# Tuning a minibinder against oyster lysozyme

The starting design is an 88-residue minibinder that sets three helices and a long loop against lysozyme 2 from the oyster Crassostrea virginica. Every structure and binding outcome described here is computed rather than measured.

Target: SISDQCLRCICEVESGCRAIGCHWDVYSNSCGYFQIKQGYWTDCGSPGHSMESCADNYNCASGCVRSYMDHYIKYNGCADTCESYARMHNGGPNGCKSSHHHATDNYWRLVQAKGCS

Starting design: MKTLDEILKEIEKALFKELMAVVKKTGELDPRQFDYYGSPSPDSDGPGPADEIEEEMEKAKDPKLKAFAKIFRFIRRLRRAARRAEAQ

The binder's first helix lies against target Trp24, while its Phe16, Phe34 and Phe72 gather around target Tyr27. From the loop, Arg32 forms a salt bridge with target Asp43. On the second helix, Glu52 hydrogen-bonds to target His100 and His102.

Each step alters the current lead, meaning the best binder so far. Substitutions carry forward only if they improve on it.

## Step 1

Q: What does glycine 48 to isoleucine do in the loop?

A: It is expected to hurt. Gly48 only grazes target Ala103, and isoleucine finds no lasting partner. The binder shifts, and its Tyr36 loses target Asp43 and Pro93.

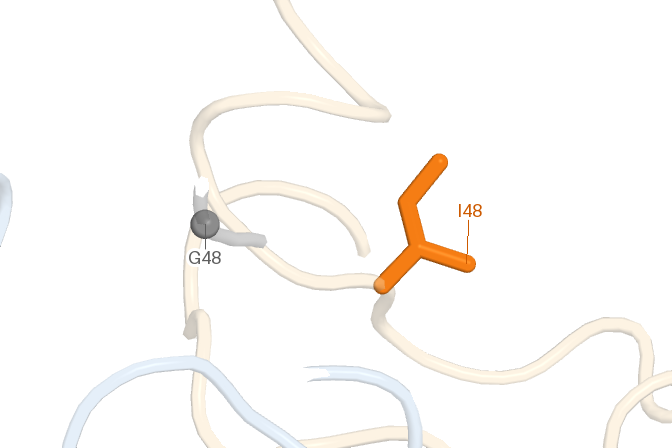
Glycine 48 to isoleucine, with the old binder overlaid on the new pose; close-ups show old side chains gray, new ones orange and any target residues blue. Here and below, any dashes link polar atoms that lie close in one sampled model; the text counts only contacts that most of the models share.

## Step 2

Q: How about serine 44 to tyrosine, proline 49 to glycine and phenylalanine 68 to leucine?

A: A predicted loss. Loop residue 44 trades its hydrogen bond with target Asn106 for contact with Leu110. In the second helix, a backbone bond replaces proline's packing against target Asn90 and Gly91, perhaps at a cost in rigidity. Residue 68 stays off the interface.

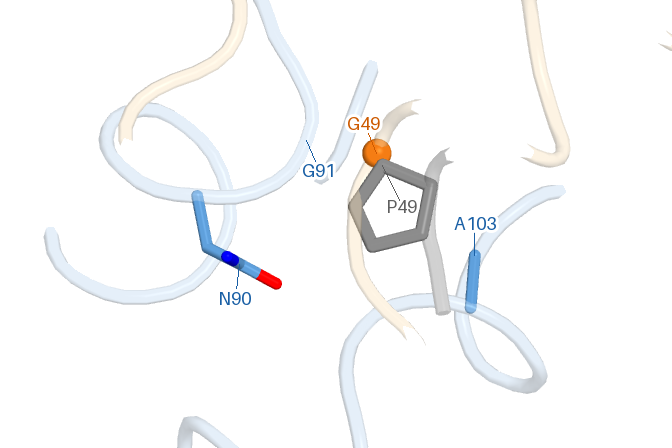
Proline 49 to glycine, beside target Asn90, Gly91 and Ala103.

## Step 3

Q: What follows from glutamate 12 to proline, proline 49 to glycine and glutamate 56 to glutamine?

A: A large predicted loss, with no reliable placement of the binder. Proline cannot supply Glu12's hydrogen bond to target Trp24 and may distort the first helix, though its effect is not isolated.

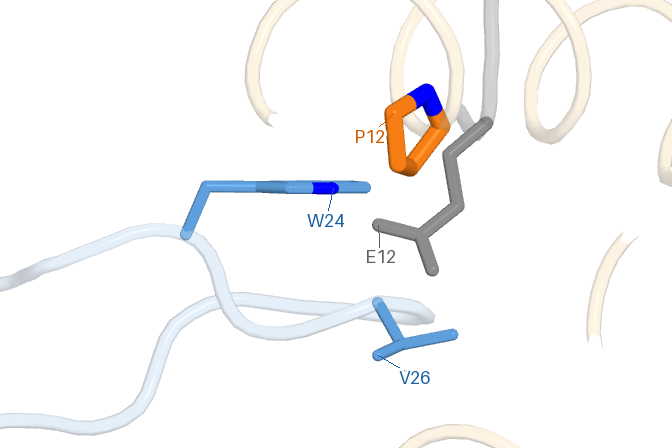
Glutamate 12 to proline, with target Trp24 and Val26.

## Step 4

Q: Do phenylalanine 16 to tyrosine and proline 40 to alanine help?

A: Predicted binding is essentially unchanged. Tyr16 keeps an aromatic ring against target Trp24 and Tyr27, while the smaller Ala40 loosens the loop's contact with target Asp25.

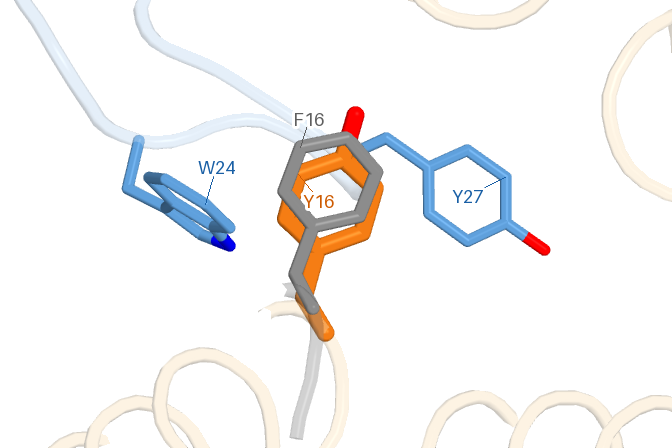
Phenylalanine 16 to tyrosine, beside target Trp24 and Tyr27.

## Step 5

Q: What about aspartate 43 to valine with glutamate 52 to serine?

A: The pair underperforms in silico. Binder residue 43 has no stable contact either way. Serine appears too short to keep Glu52's hydrogen bonds to target His100 and His102, a plausible cause.

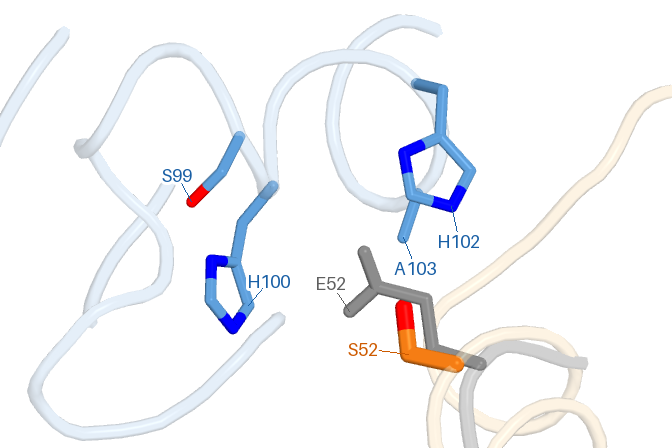
Glutamate 52 to serine, near target His100, His102 and Ala103.

## Step 6

Q: How does the loop take phenylalanine 34 to tyrosine, tyrosine 36 to tryptophan and tyrosine 37 to serine?

A: This is probably a poorer predicted binder. Trp36 reaches target Tyr40, and Ser37 hydrogen-bonds to target Glu14 and His89. However, residue 34 leaves target Tyr27 and Phe16 leaves target Trp24, which may outweigh those additions.

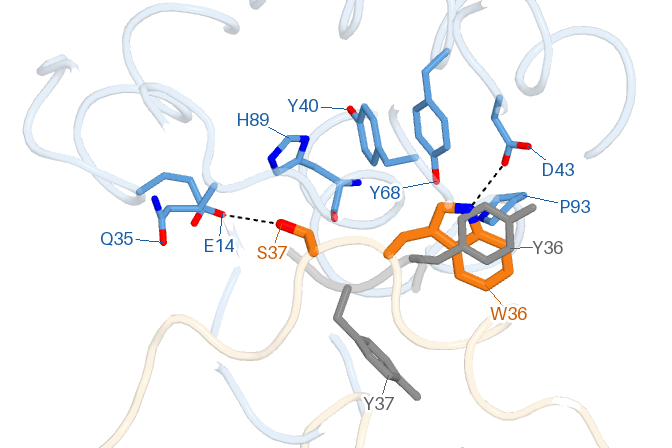
Tyrosine 36 to tryptophan and tyrosine 37 to serine, among target Glu14, Tyr40, Asp43 and His89.

## Step 7

Q: And lysine 25 to glutamate, aspartate 43 to leucine and serine 44 to threonine?

A: The prediction holds level. Binder residue 25 remains out of contact, and Leu43 only brushes target Leu110. Thr44 rests against target Asn106 without serine's hydrogen bond, suggesting that bond is dispensable.

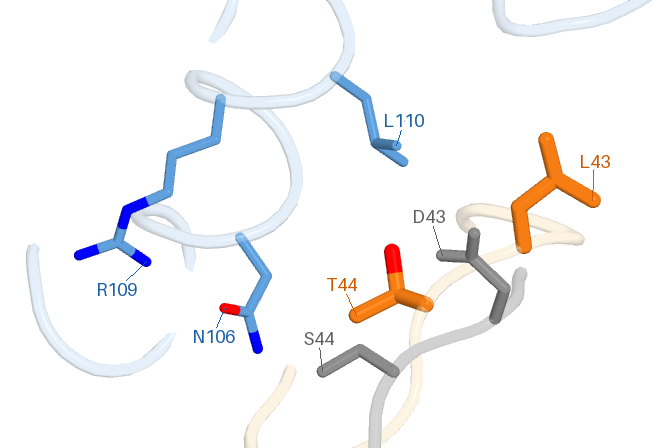
Serine 44 to threonine and aspartate 43 to leucine, near target Asn106, Arg109 and Leu110.

## Step 8

Q: What comes of proline 47 to valine plus glutamate 54 to valine?

A: Neither a predicted gain nor a loss. Pro47's backbone bond to target Asn106 and Glu54's hydrogen bond to target Tyr27 fade to glancing contacts. New loop contacts with target Val13 and Leu110 may compensate.

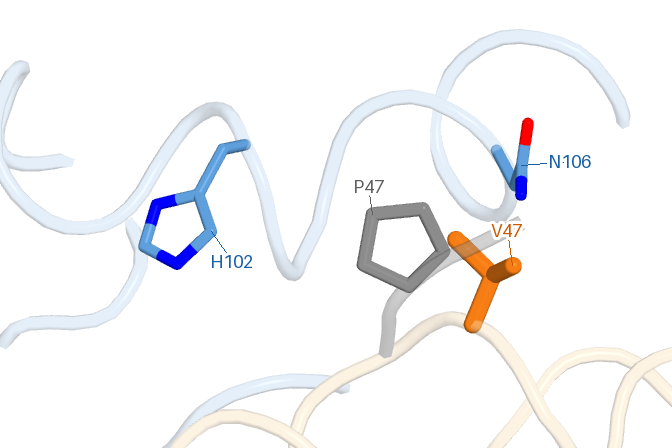
Proline 47 to valine, with target His102 and Asn106.

## Step 9

Q: How does phenylalanine 16 to valine fare?

A: It is expected to enhance affinity greatly, and this design becomes the current lead. Valine still meets target Trp24 and Tyr27, while binder Glu12 now reaches target Val26 and Leu19 reaches target Tyr27. A compact hydrophobic group may let the first helix settle better than phenylalanine or tyrosine allows.

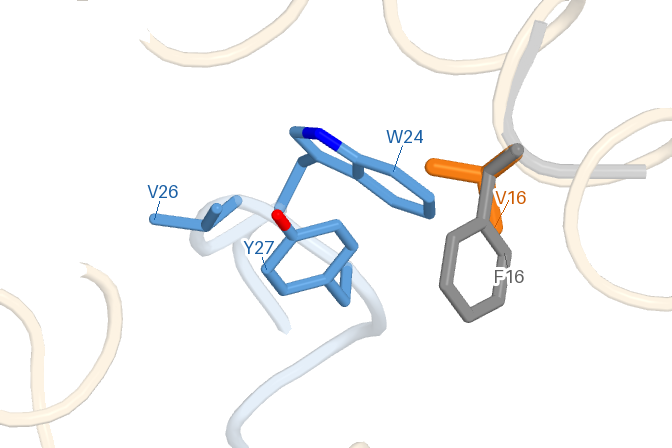
Phenylalanine 16 to valine, beside target Trp24, Val26 and Tyr27.

## Step 10

Q: What is the effect of glycine 48 to phenylalanine?

A: It is expected to reduce affinity. The ring skims target Ala103 just as glycine does, and neighboring Pro49 loses target Gly91. Together with the isoleucine result, this suggests the loop needs glycine's small size or backbone freedom.

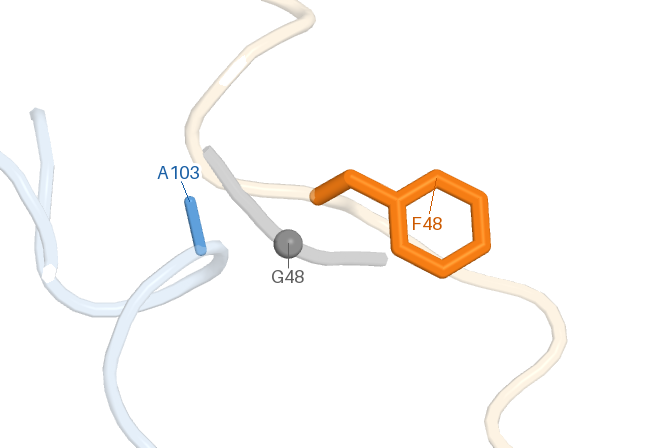
Glycine 48 to phenylalanine, near target Ala103.

## Step 11

Q: How does the second helix handle alanine 50 to isoleucine, isoleucine 53 to tryptophan and glutamate 54 to tyrosine?

A: The design badly underperforms in silico. Ile50 and Trp53 engage target Tyr27 more fully, but residue 54 loses its hydrogen bond there. Bonds to target Trp24, Ser28 and Asp43 also vanish, so the added bulk may unseat the wider interface.

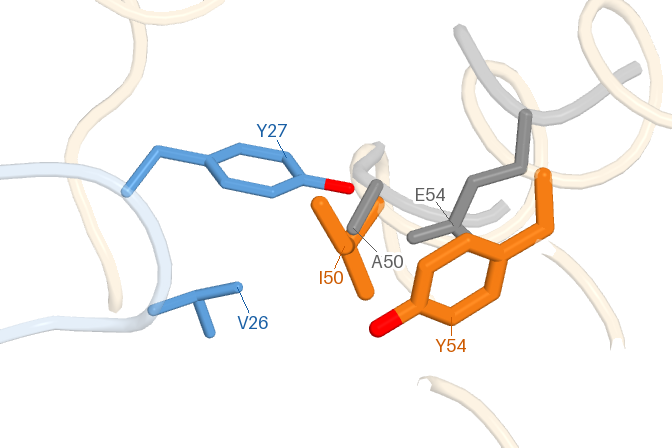
Alanine 50 to isoleucine and glutamate 54 to tyrosine, beside target Val26 and Tyr27.

## Step 12

Q: What about glutamate 12 to aspartate, valine 16 to phenylalanine and proline 49 to glycine?

A: A much poorer predicted binder results. Asp12 still bonds to target Trp24 but misses Val26, residue 16 loses target Trp24, and Gly49 swaps packing for backbone bonds. Undoing step 9 likely contributes.

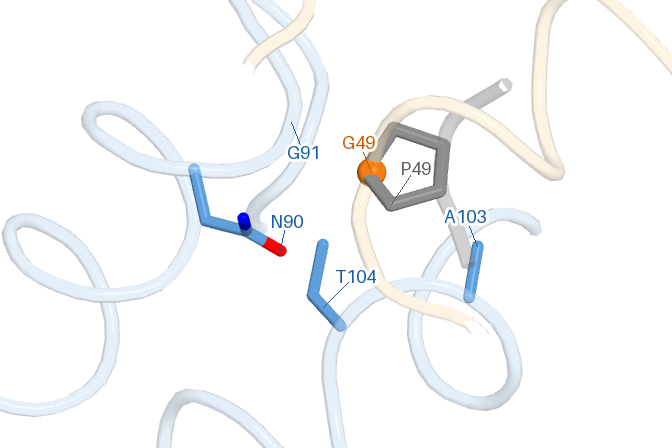
Proline 49 to glycine, among target Asn90, Gly91, Ala103 and Thr104.

## Step 13

Q: What happens with lysine 9 to glutamate, tyrosine 36 to methionine and glycine 38 to leucine?

A: A predicted gain, and all three enter the current lead. Glu9 stays against target Trp24. Residue 36 gives up its aromatic packing and its bond to target Asp43 to touch Gly39, while Leu38 exchanges backbone bonds for contact with target Lys37. These trades do not clearly explain the gain.

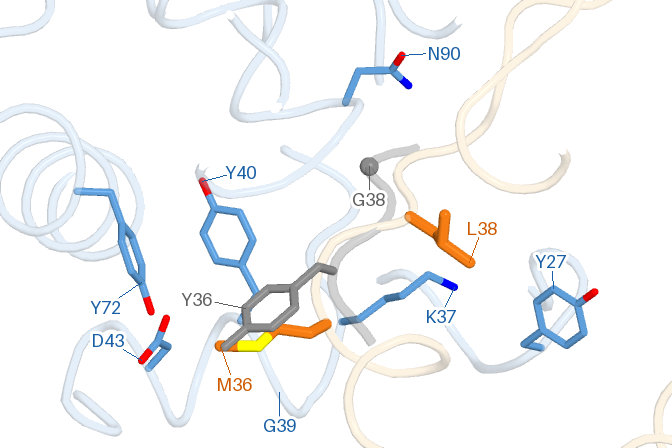
Tyrosine 36 to methionine and glycine 38 to leucine, near target Lys37, Gly39 and Asp43.

## Step 14

Q: Where do glutamate 12 to glutamine and tyrosine 37 to glycine leave the design?

A: It slightly outperforms the current lead in silico and replaces it. Gln12 keeps the hydrogen bond to target Trp24, which evidently needs no charge. Gly37 sheds tyrosine's packing against target Gly91 and Gly92, perhaps offset by added contacts with target Val26, Tyr27 and Asn106.

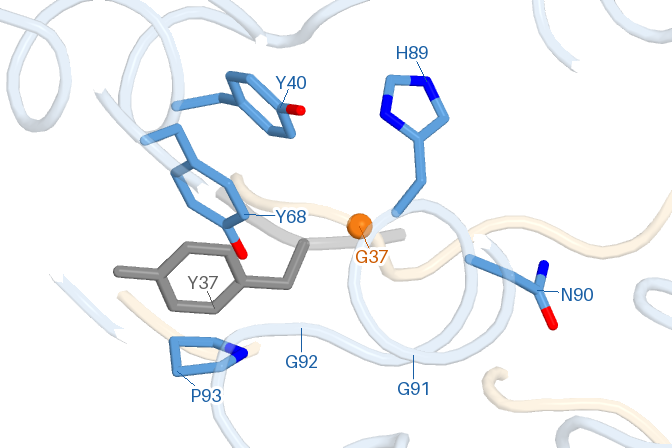
Tyrosine 37 to glycine, with target His89, Asn90, Gly91 and Gly92.

## Step 15

Q: How do proline 49 to valine, glutamate 52 to tyrosine and phenylalanine 72 to tyrosine fare?

A: They make little predicted difference, perhaps because each keeps its predecessor's role. Val49 covers target Asn90 and Gly91, Tyr52 hydrogen-bonds to target His100, and binder Tyr72 stays against target Tyr27.

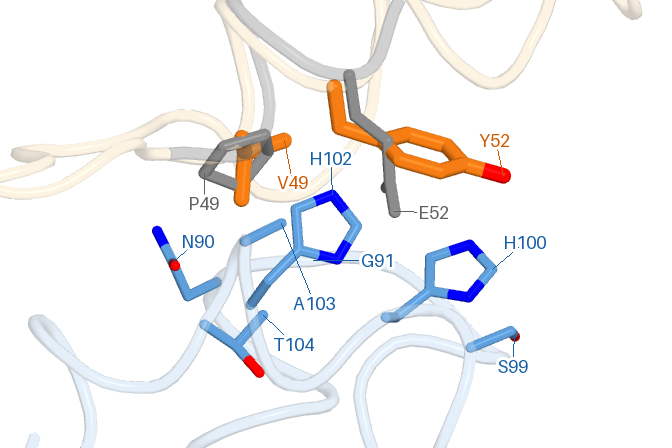
Glutamate 52 to tyrosine and proline 49 to valine, near target Asn90, Gly91, His100 and Ala103.

## Step 16

Q: What does proline 40 to aspartate do?

A: Expected affinity stays about the same. Either residue only brushes target Asp25. Elsewhere, binder Asp43 gains a salt bridge to target Arg109, while Pro47 loses its bond to target Asn106.

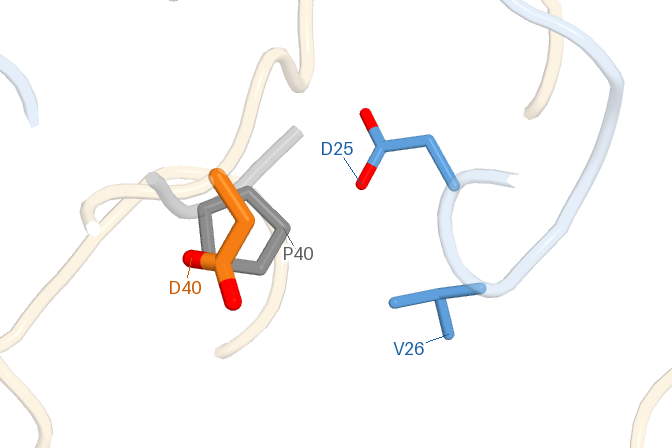
Proline 40 to aspartate, beside target Asp25 and Val26.

## Step 17

Q: And phenylalanine 34 to methionine, aspartate 35 to alanine and serine 39 to arginine?

A: These loop substitutions are expected to hurt severely. Met34 preserves its predecessor's contacts, and Arg39 adds salt bridges to target Glu14 and Asp25. Ala35, however, loses aspartate's hydrogen bond to target Ser28 and its packing against Gln38 and Gly39, a possible but unisolated cause.

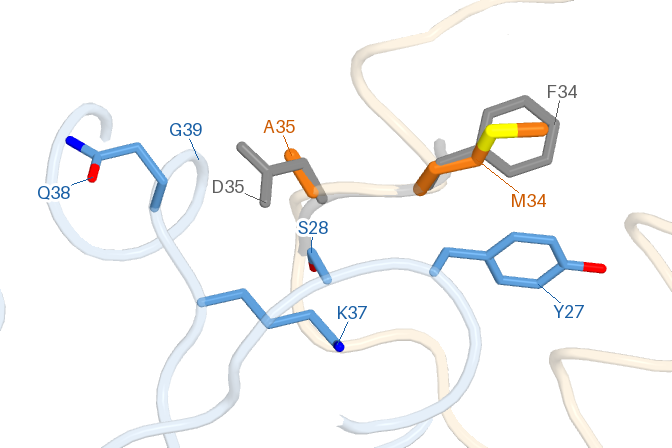
Aspartate 35 to alanine and phenylalanine 34 to methionine, near target Tyr27, Ser28, Gln38 and Gly39.

## What this target wants

The best design emerges from step 14 and is a far better predicted binder than the start. It carries Glu9, Gln12, Val16, Met36, Gly37 and Leu38.

Final design: MKTLDEILEEIQKALVKELMAVVKKTGELDPRQFDMGLSPSPDSDGPGPADEIEEEMEKAKDPKLKAFAKIFRFIRRLRRAARRAEAQ

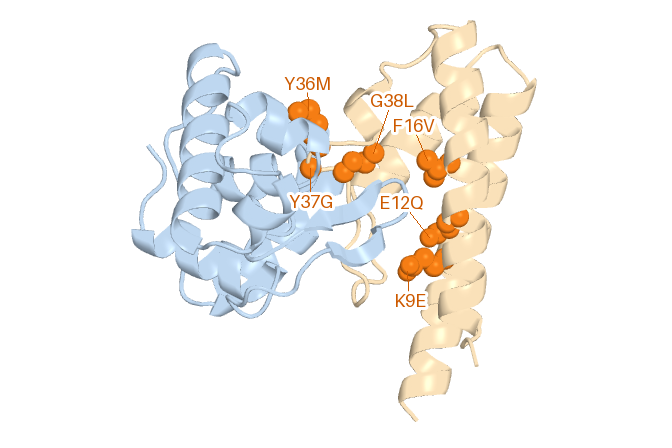
The final complex, with the target pale blue, the binder pale orange and substituted side chains as orange spheres.

The predictions favor a compact hydrophobic residue at binder position 16, against target Trp24 and Tyr27. Around it, Leu19, Phe34 and an aromatic ring at 72 cover target Tyr27, while a polar side chain at 12 hydrogen-bonds to target Trp24.

In the loop, the favored design pairs Arg32 with target Asp43 and Asp35 with target Ser28. Met36, Gly37 and Leu38 have support only as parts of combined substitutions. Farther along, the predictions favor glycine at 48, proline or valine at 49, and a side chain at 52 long enough to hydrogen-bond to target His100.

They disfavor bulk at 48 and, judging from combined substitutions, proline at 12, glycine at 49 and enlarging positions 50, 53 and 54 together. Extra contacts alone do not reliably improve predicted binding, so it pays to check what each substitution displaces.